The target was [ribosomal protein bS18]-alanine N-acetyltransferase from Eubacteriales.

Target sequence: MEIKKLSDEYIKDVAQIEKACFSKPWNELAIAAELKNEFSYFYVAVEDGKAVGFVGLYVLTGEADIVRVGVLPQYRNRGIARAVLKRSLEDTDGDVFLDVRESNAAAIALYRSLGFYDTGVRKNYYSEPEENAVLMKRDALKGGDAVADTRN

Starting binder sequence: GILEKAEEIYEKEKADPEYKKLFEELIELIKLFLEYKDDHDIQRKILKQIAKVIKEILQLMEEKGDKDEEFFDNLVELTIMILAFQFNNRGV

Co-folded model of the target and the binder:
């Protein structure tokens, strides 16, 4: 298994993962749009030349949002989601935010293992079924640059 | 800026009633996004709705077999402008 940045080569694979993971999957055009977006950072886990998992982030100066995570069902419970998430977080040094279904204990546990903590609950945030979101945050990496900027 | 770009795309695509409806929704969301520039939590929520509508437009393009590269590139540019505005608003 190898973790790579998204490229044209993997757009179809990611679309297949989308269809397997989400009730409203992104299509190939939507994934291609992310590839052209300078604020969008997508990473794929590649097995035998095919993407089997991915993560997408929107990265803004000082902050990032995890906007999409998916792993093909037959490749779950092999640490793939953790691997792509960990790789994506290495390229951001700011605060990272996400929302997750309150019932998704496995995802919440995974995010906690990567340094995320709960910051709140937003009632009835999700639909089909209606469900609360747990809001989670990972603090910025405290490099000397960040501390020096805040003191001025 | 953002609103002007969205309206420009709308004027080109509004002859199709399905695109017209989605762009009217998108433009209203952009107006709300700009109105709530000082509320980080509300802006983040509105941005997610904007992204959802843009994905719906891209889905409609596929369903119609619409291969207009200028339309696609304009949607990407609009997305980038919205994200850049949020960056400048936070950095100012």
């Amino acid at each position: 298994m190898e973790i790579k940045k998204l490229s044209d080569e993997y757009i179809k694979d990611v679309a297949q993962i989308e269809k397997a993971c989400f009730s409203k999957p992104w299509n190939e055009l939507a994934i291609a749009a992310e590839l052209k977006n300078e604020f969008s950072y997508f990473y794929v886990a590649v097995e035998d030349g095919k993407a089997v998992g991915f993560v997408g982030l929107y990265v803004l100066t000082g902050e990032a949002d995890i906007v999409r995570v998916g792993v093909l069902p037959q490749y779950r419970n092999r640490g793939i989601a953790r691997a792509v998430l960990k790789r994506s977080l290495e390229d951001t040094d700011g605060d990272v935010f996400l929302d997750v279904r309150e019932s998704n204990a496995a995802a919440i546990a995974l995010y906690r293992s990567l340094g995320f903590y709960d910051t709140g609950v937003r009632k009835n945030y999700y639909s089909e079924p209606e469900e609360n979101a747990v809001l989670m945050k990972r603090d910025a990496l405290k490099g000397g640059d960040a501390v020096a900027d805040t003191r001025n | 800026g953002i609103l002007e770009k969205a309206e420009e795309i709308y004027e080109k695509e509004k002859a199709d009633p399905e695109y017209k409806k989605l762009f009217e929704e998108l433009i209203e969301l952009i107006k709300l996004f700009l109105e709530y520039k000082d509320d980080h939590d509300i802006q983040r929520k509105i941005l997610k709705q904007i992204a959802k509508v843009i994905k719906e437009i891209l889905q409609l393009m596929e369903e119609k077999g619409d291969k207009d590269e200028e339309f696609f590139d304009n949607l990407v540019e609009l997305t980038i402008m919205i994200l850049a505005f949020q960056f400048n608003n936070r950095g100012v």

All structures and binding effects described here were predicted by a model, and none was measured in an experiment.

## Variant 1: R44L+F72Y+I80F

R44L+F72Y+I80F ranked far worse than the starting design, and no reliable complex was predicted. Binder R44 had formed salt bridges with target E63 and D65, which leucine cannot do. Binder F72 had rested against target L29, A32, A33 and K36, and binder I80 against target N37. Both received larger side chains that may have fitted poorly, but the three effects could not be separated.

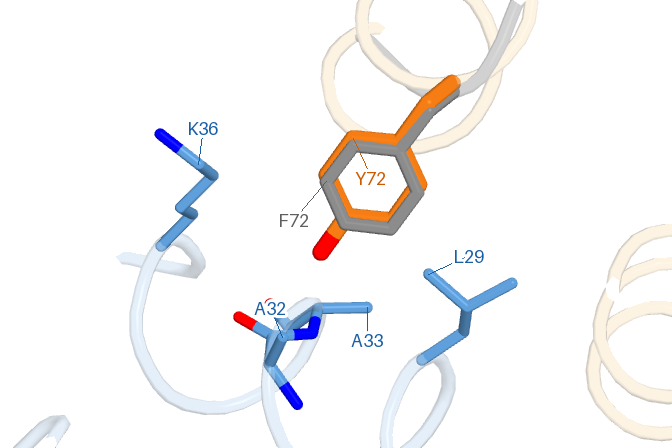
F72Y beside target L29, A32, A33 and K36, with the variant laid onto the earlier pose (old side chain gray, new one orange, target residues blue). Dashes in these pictures mark polar contacts in a single prediction; the text counts only contacts that most of the models share.

## Variant 2: R44I+M61Y+A84Y

R44I+M61Y+A84Y was predicted to be severely damaging, leaving the binder's placement uncertain. Isoleucine removed the charge at position 44, while tyrosines replaced M61, which had only grazed target L29, and A84, which had sat against target F39. A large ring in the space of an alanine could have crowded the interface, although that substitution was not tested alone.

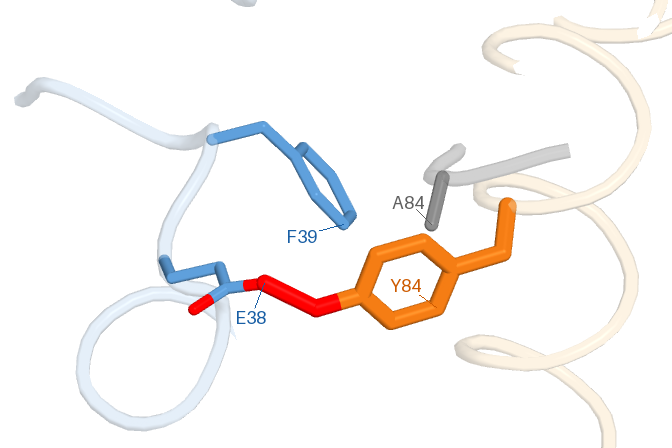
A84Y near target E38 and F39.

## Variant 3: L58F+Q86T+F87H

L58F+Q86T+F87H greatly improved predicted binding and became the working design. On the binder's third helix, F58 kept the backbone hydrogen bond to target N27 and the packing on L29 and A30, and also reached A33. On the fourth helix, T86 lay against target L60 as glutamine had. Where F87 had simply packed on target T61, H87 hydrogen-bonded to it and also touched F39 and L60. Binder L83 gained contact with target Y58. Wider nonpolar coverage and a ring able to hydrogen-bond may both have contributed.

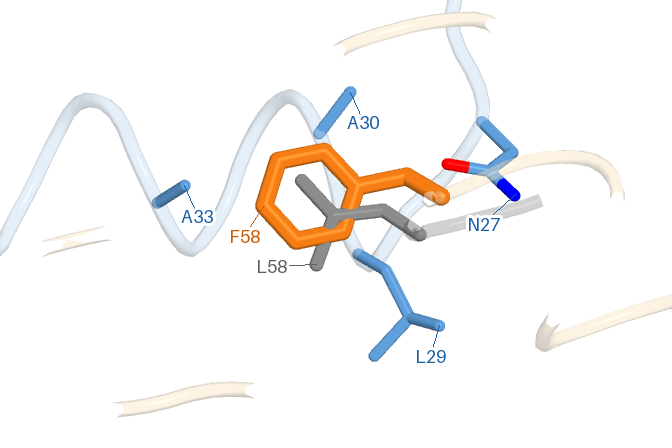
L58F with target N27, L29, A30 and A33.

## Variant 4: F72V

F72V made the modelled interaction much weaker. Phenylalanine had spanned target L29, A32, A33 and K36, whereas valine only brushed K36. Binder H87 also lost its contact with target F39 and its hydrogen bond to the T61 backbone, and a new salt bridge from binder D73 to target K36 did not compensate. Valine was apparently too small to cover this largely nonpolar face of the target helix.

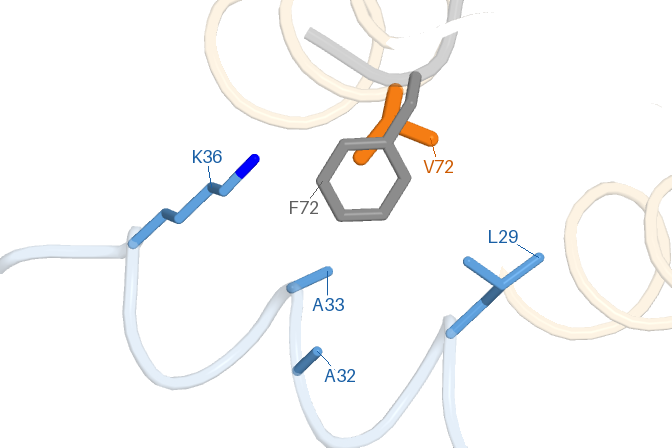
F72V with target L29, A32, A33 and K36.

## Variant 5: I42T+R44Q+F58L

I42T+R44Q+F58L was predicted to be tolerated, ranking about level with the working design, which was retained. Binder position 42 had no lasting target contact with either side chain, and L58 no longer reached target A33. Q44 gave up the salt bridges to target E63 and D65 and lay against R122 instead. Nearby, binder K48 traded a salt bridge with target D99 for packing on Y125 and Y126. Binder K45 was no longer close to the like charge of target R122 and hydrogen-bonded to the K123 backbone. Gains and losses may have cancelled.

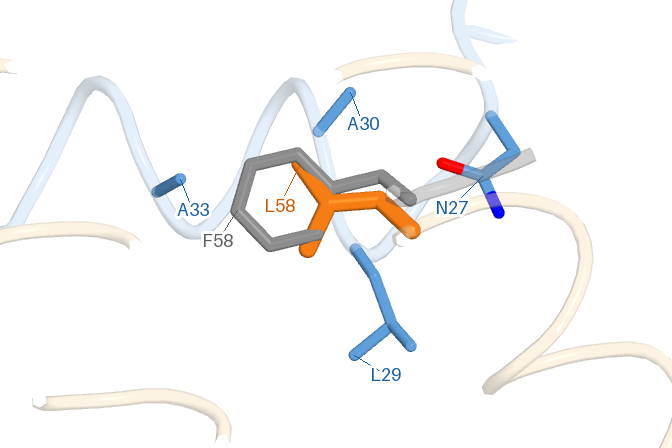
F58L, one of this variant's substitutions, with target N27, L29, A30 and A33.

## Variant 6: F58L

F58L on its own ranked far worse than the working design. Leucine preserved the contacts with target N27, L29 and A30 but fell short of A33, suggesting that the reach of the phenylalanine ring mattered. The comparison also implied that I42T+R44Q had offset a substantial loss in variant 5. R44Q was the likelier source, since it touched the target.

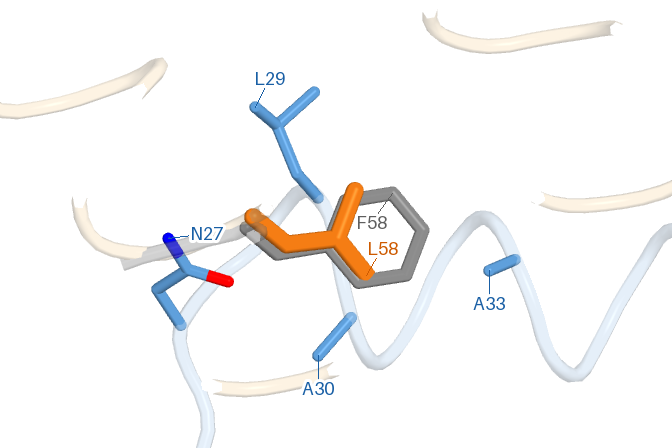
F58L alone, with target N27, L29, A30 and A33.

## Variant 7: R44T+K52M+F72L

With R44T+K52M+F72L, predicted binding was sharply reduced and no dependable pose emerged. Threonine could not maintain the salt bridges of binder R44, while methionine removed the positive charge that binder K52 had held near target K24. Leucine offered less surface than F72 to target L29, A32, A33 and K36. That fitted the result for F72V, but the other substitutions may have shared the responsibility.

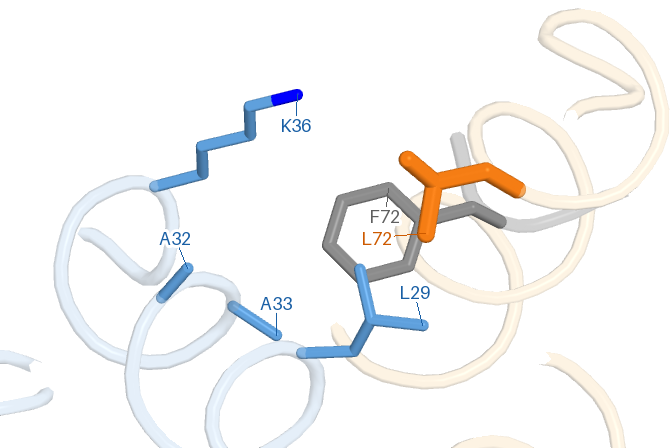
F72L with target L29, A32, A33 and K36.

## Variant 8: V76Q

V76Q was predicted to be highly damaging, and the model could no longer place the binder with confidence. Binder V76, a helical turn from F72, had packed against target A33 and K36. A compact nonpolar side chain suits an alanine methyl group and the hydrocarbon stem of a lysine. Glutamine probably brought too much length or polarity to that spot.

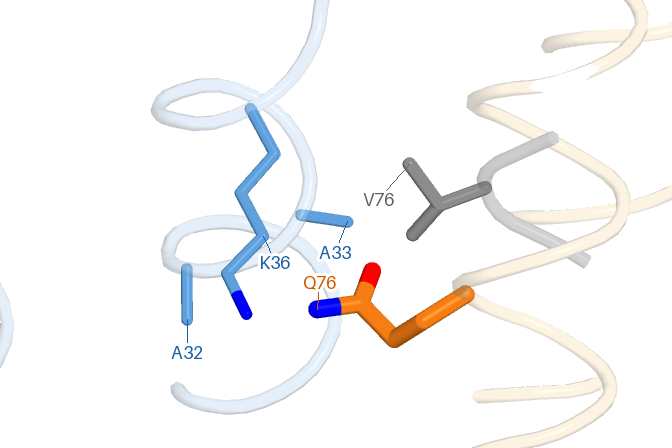
V76Q with target A32, A33 and K36.

## Variant 9: K55V+F72H+A84M

K55V+F72H+A84M ranked much worse and gave no trustworthy complex. Binder K55 had lain along target W26 and A30 and paired with E34, and valine had neither its reach nor its charge. Histidine put a smaller, more polar ring at position 72, and methionine added bulk beside target F39. Any of these could have contributed.

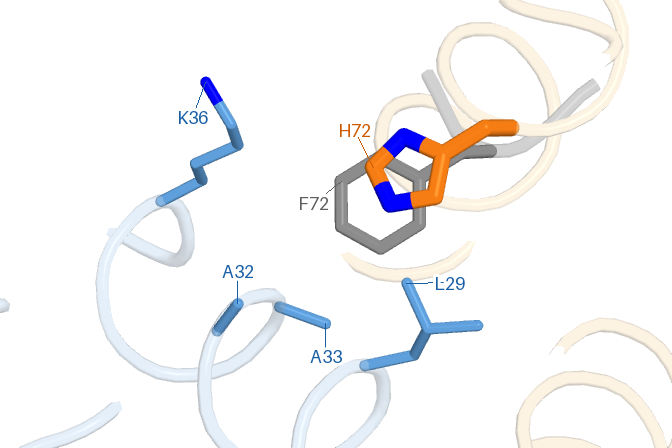
F72H near target L29, A32, A33 and K36, with the variant laid onto the earlier pose.

## Variant 10: Q49L+F58V+H87W

The modelled interaction became far weaker with Q49L+F58V+H87W, and its geometry was uncertain. Binder Q49 had made no consistent target contact, so the other positions were the more plausible causes. Valine at 58 was smaller even than the leucine that had missed target A33. Tryptophan at 87 was probably too bulky to reproduce the hydrogen bonding of histidine to target T61.

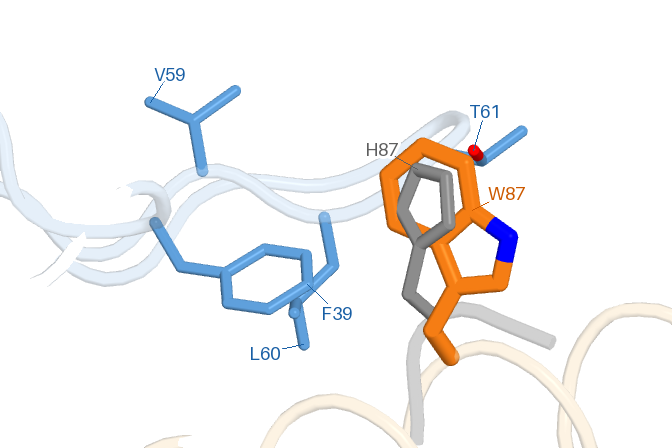
H87W with target F39, V59, L60 and T61.

## Variant 11: R90T

R90T strongly reduced predicted binding. In the working design this binder loop residue only skimmed target T61, as did its replacement, so its own contacts did not explain the result. However, binder H87 lost its packing on target L60 and a hydrogen bond to T61. Arginine may have helped indirectly, perhaps through its charge near the target's acidic E63 and D65.

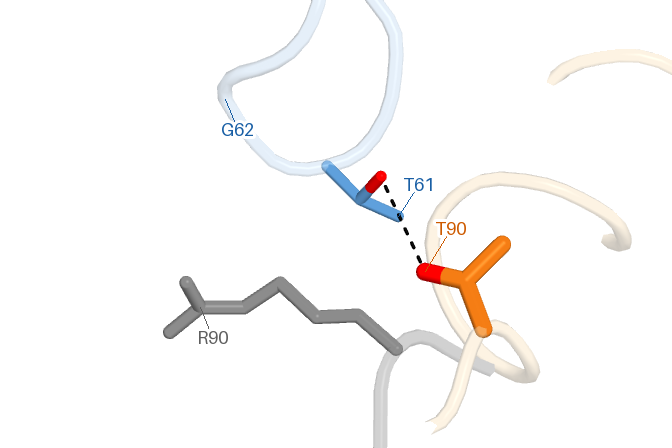
R90T near target T61 and G62.

## Variant 12: K52D

K52D was predicted to be advantageous and was carried into the working design. Binder K52 had been close to target K24, pairing like charges, whereas D52 made no persistent target contact. Binder K48 gained packing on target Y125, and binder K45 was no longer close to target R122. Relief of repulsion was the likely benefit. K52M had also removed the charge in variant 7, where the accompanying substitutions could have masked any gain.

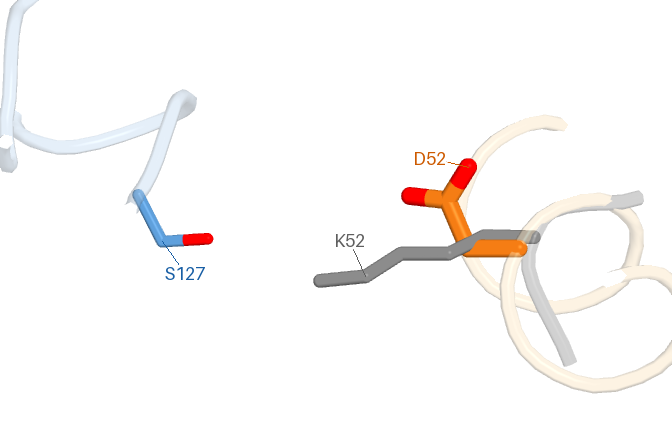
K52D near target S127.

## Variant 13: R44Q+K55R+A84I

R44Q+K55R+A84I ranked better and became the new working design, with the binder in a shifted pose. Q44 rested on target R122, where arginine had contacted D65 and F97. R55 stayed on target W26 but lacked the lysine's contacts with A30 and E34, and I84 touched target F39 and L60 only lightly.

Elsewhere, binder D41 formed a salt bridge with target R122, binder K45 hydrogen-bonded to the target N124 backbone, and binder K48 added packing on target Y126. These gains apparently outweighed the loosening of binder H87 from target F39 and the T61 backbone. The resemblance to variant 5 pointed toward R44Q, though it was never tested alone.

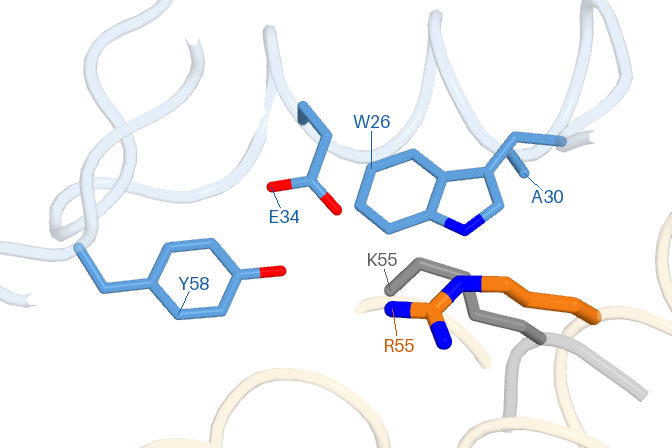
K55R with target W26, A30, E34 and Y58.

## Variant 14: R55A+F58D+M61L

R55A+F58D+M61L was predicted to be very damaging, with no convincing bound arrangement. Alanine removed the long side chain that had lain on target W26. Aspartate placed a charge where binder F58 had covered target L29, A30 and A33, a likely penalty given that even leucine had served poorly there. M61L was a milder change at a position that scarcely met target L29.

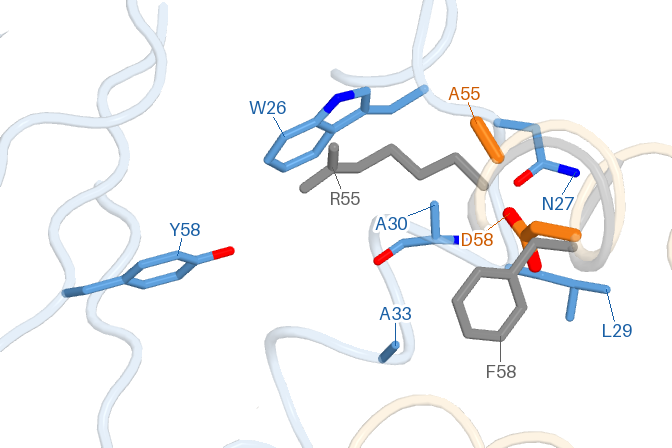
F58D+R55A near target W26, N27, L29, A30, A33 and Y58, with the variant laid onto the earlier pose.

## Variant 15: Q59H

Q59H left predicted binding essentially unchanged and was not kept. Glutamine had made only slight contact with target N27, while histidine packed on it and hydrogen-bonded to the target P25 backbone. Binder K45 gained contact with target Y125, but binder E62 lost its packing on N27. The histidine may largely have exchanged one contact for another.

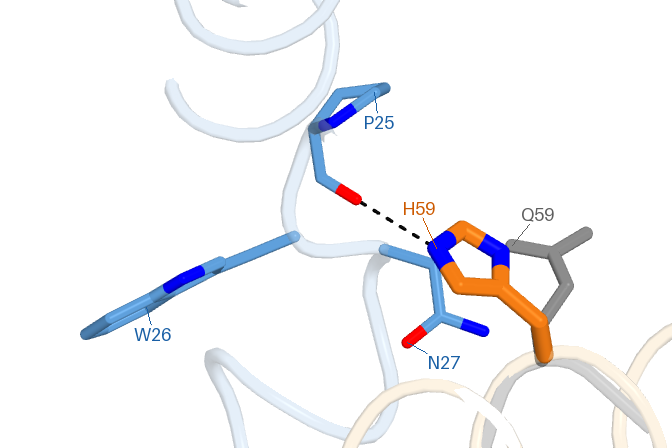
Q59H with target P25, W26 and N27.

## Variant 16: K48W

K48W weakened the modelled interaction. Lysine had lain against both target Y125 and Y126, whereas tryptophan packed on and hydrogen-bonded to Y125 but lost Y126. Binder I84 gained packing on target L60 without making up the difference. A flexible, positively charged chain seemed to suit this pair of tyrosines better than a rigid ring did.

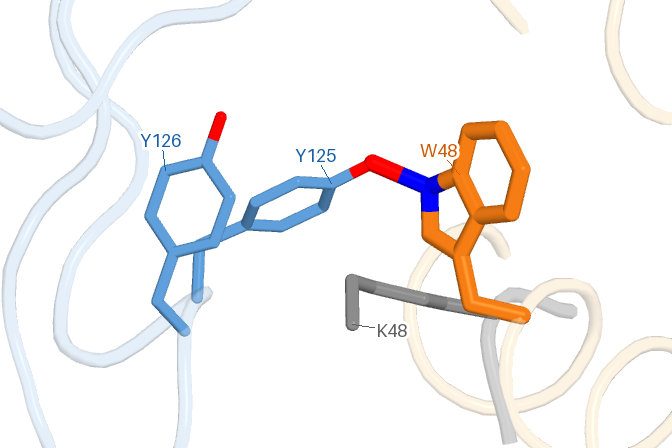
K48W with target Y125 and Y126.

## Variant 17: M61V+E62H+V76S

M61V+E62H+V76S ranked far below the working design and yielded no reliable pose. Binder M61 had been marginal to the interface, but E62 had packed on and hydrogen-bonded to target N27, which histidine might not reproduce. Serine reduced the nonpolar surface at 76 that faced target A33 and K36. This agreed with V76Q in suggesting a dislike of polar residues there, although the cause was not isolated.

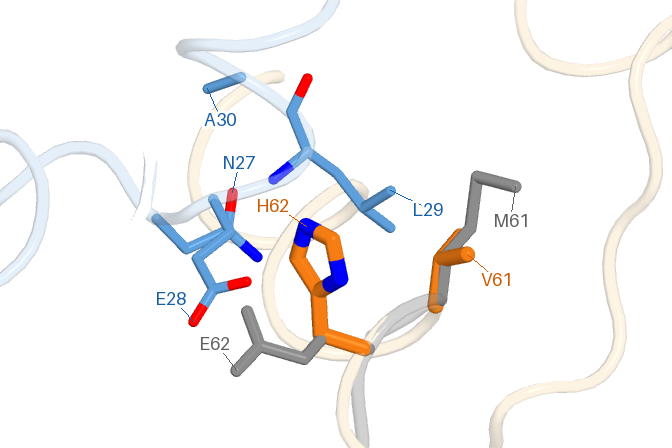
E62H+M61V near target N27, E28, L29 and A30, with the variant laid onto the earlier pose.

## Variant 18: V92M

V92M was predicted to be tolerated but brought no clear gain, so it was not adopted. Neither side chain at the binder's C-terminus held a steady contact with the target. Binder I84 gained packing on target L60, with no evident effect on the ranking.

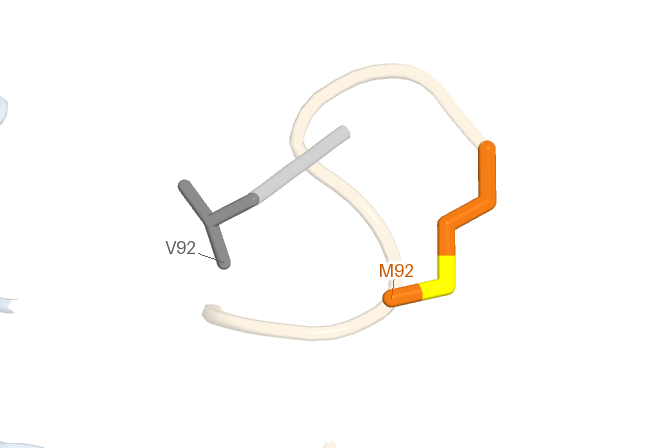
V92M, with the old binder laid onto the new pose and no target residue close enough to be drawn.

## The resulting design

Variant 13 was the best design overall, ranking far above the start with a confidently predicted interface. It carried R44Q+K52D+K55R+L58F+A84I+Q86T+F87H.

Final binder sequence: GILEKAEEIYEKEKADPEYKKLFEELIELIKLFLEYKDDHDIQQKILKQIADVIREIFQLMEEKGDKDEEFFDNLVELTIMILIFTHNNRGV

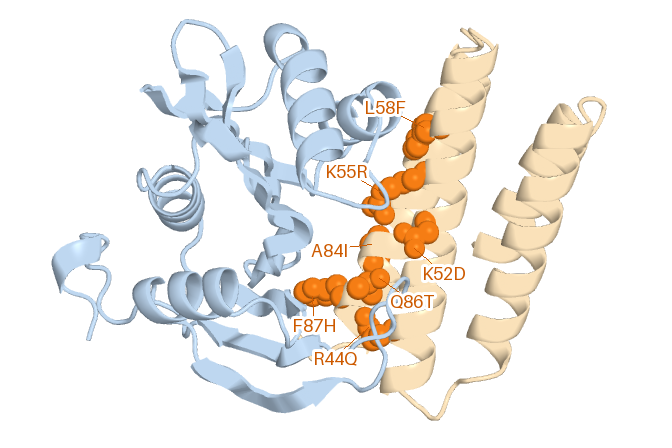
The final complex, with the target in pale blue, the binder in pale orange and the side chains that differ from the start as orange spheres.

## What the predictions favored

The clearest preference was for nonpolar coverage of the target helix bearing L29, A30, A32, A33 and K36. The predictions favored phenylalanine at binder positions 58 and 72 and a compact valine at 76. Around this patch, binder E62 hydrogen-bonded to target N27, binder D73 paired with target K36, and the long side chain of binder R55 lay on target W26.

Further along the fourth helix, nonpolar binder I80 and L83 covered target N37, F39 and Y58, and binder H87 met target L60, though the value of that histidine was never isolated. Arginine was preferred to threonine at binder position 90, and in the final model it paired with target D65.

Toward the target's R122 to E130 segment, the favored design presented an acidic D41 and a neutral Q44 to R122. It had lysine at 45 for the target N124 backbone and E130, and lysine at 48 for target Y125 and Y126. Aspartate was preferred to lysine at binder position 52, near target K24.

The predictions argued against smaller side chains at binder positions 58 and 72, a polar residue at 76, tryptophan at 48, a positive charge at 52 and the loss of R90. Changes at positions 59 and 92 made little difference, even when they added contacts.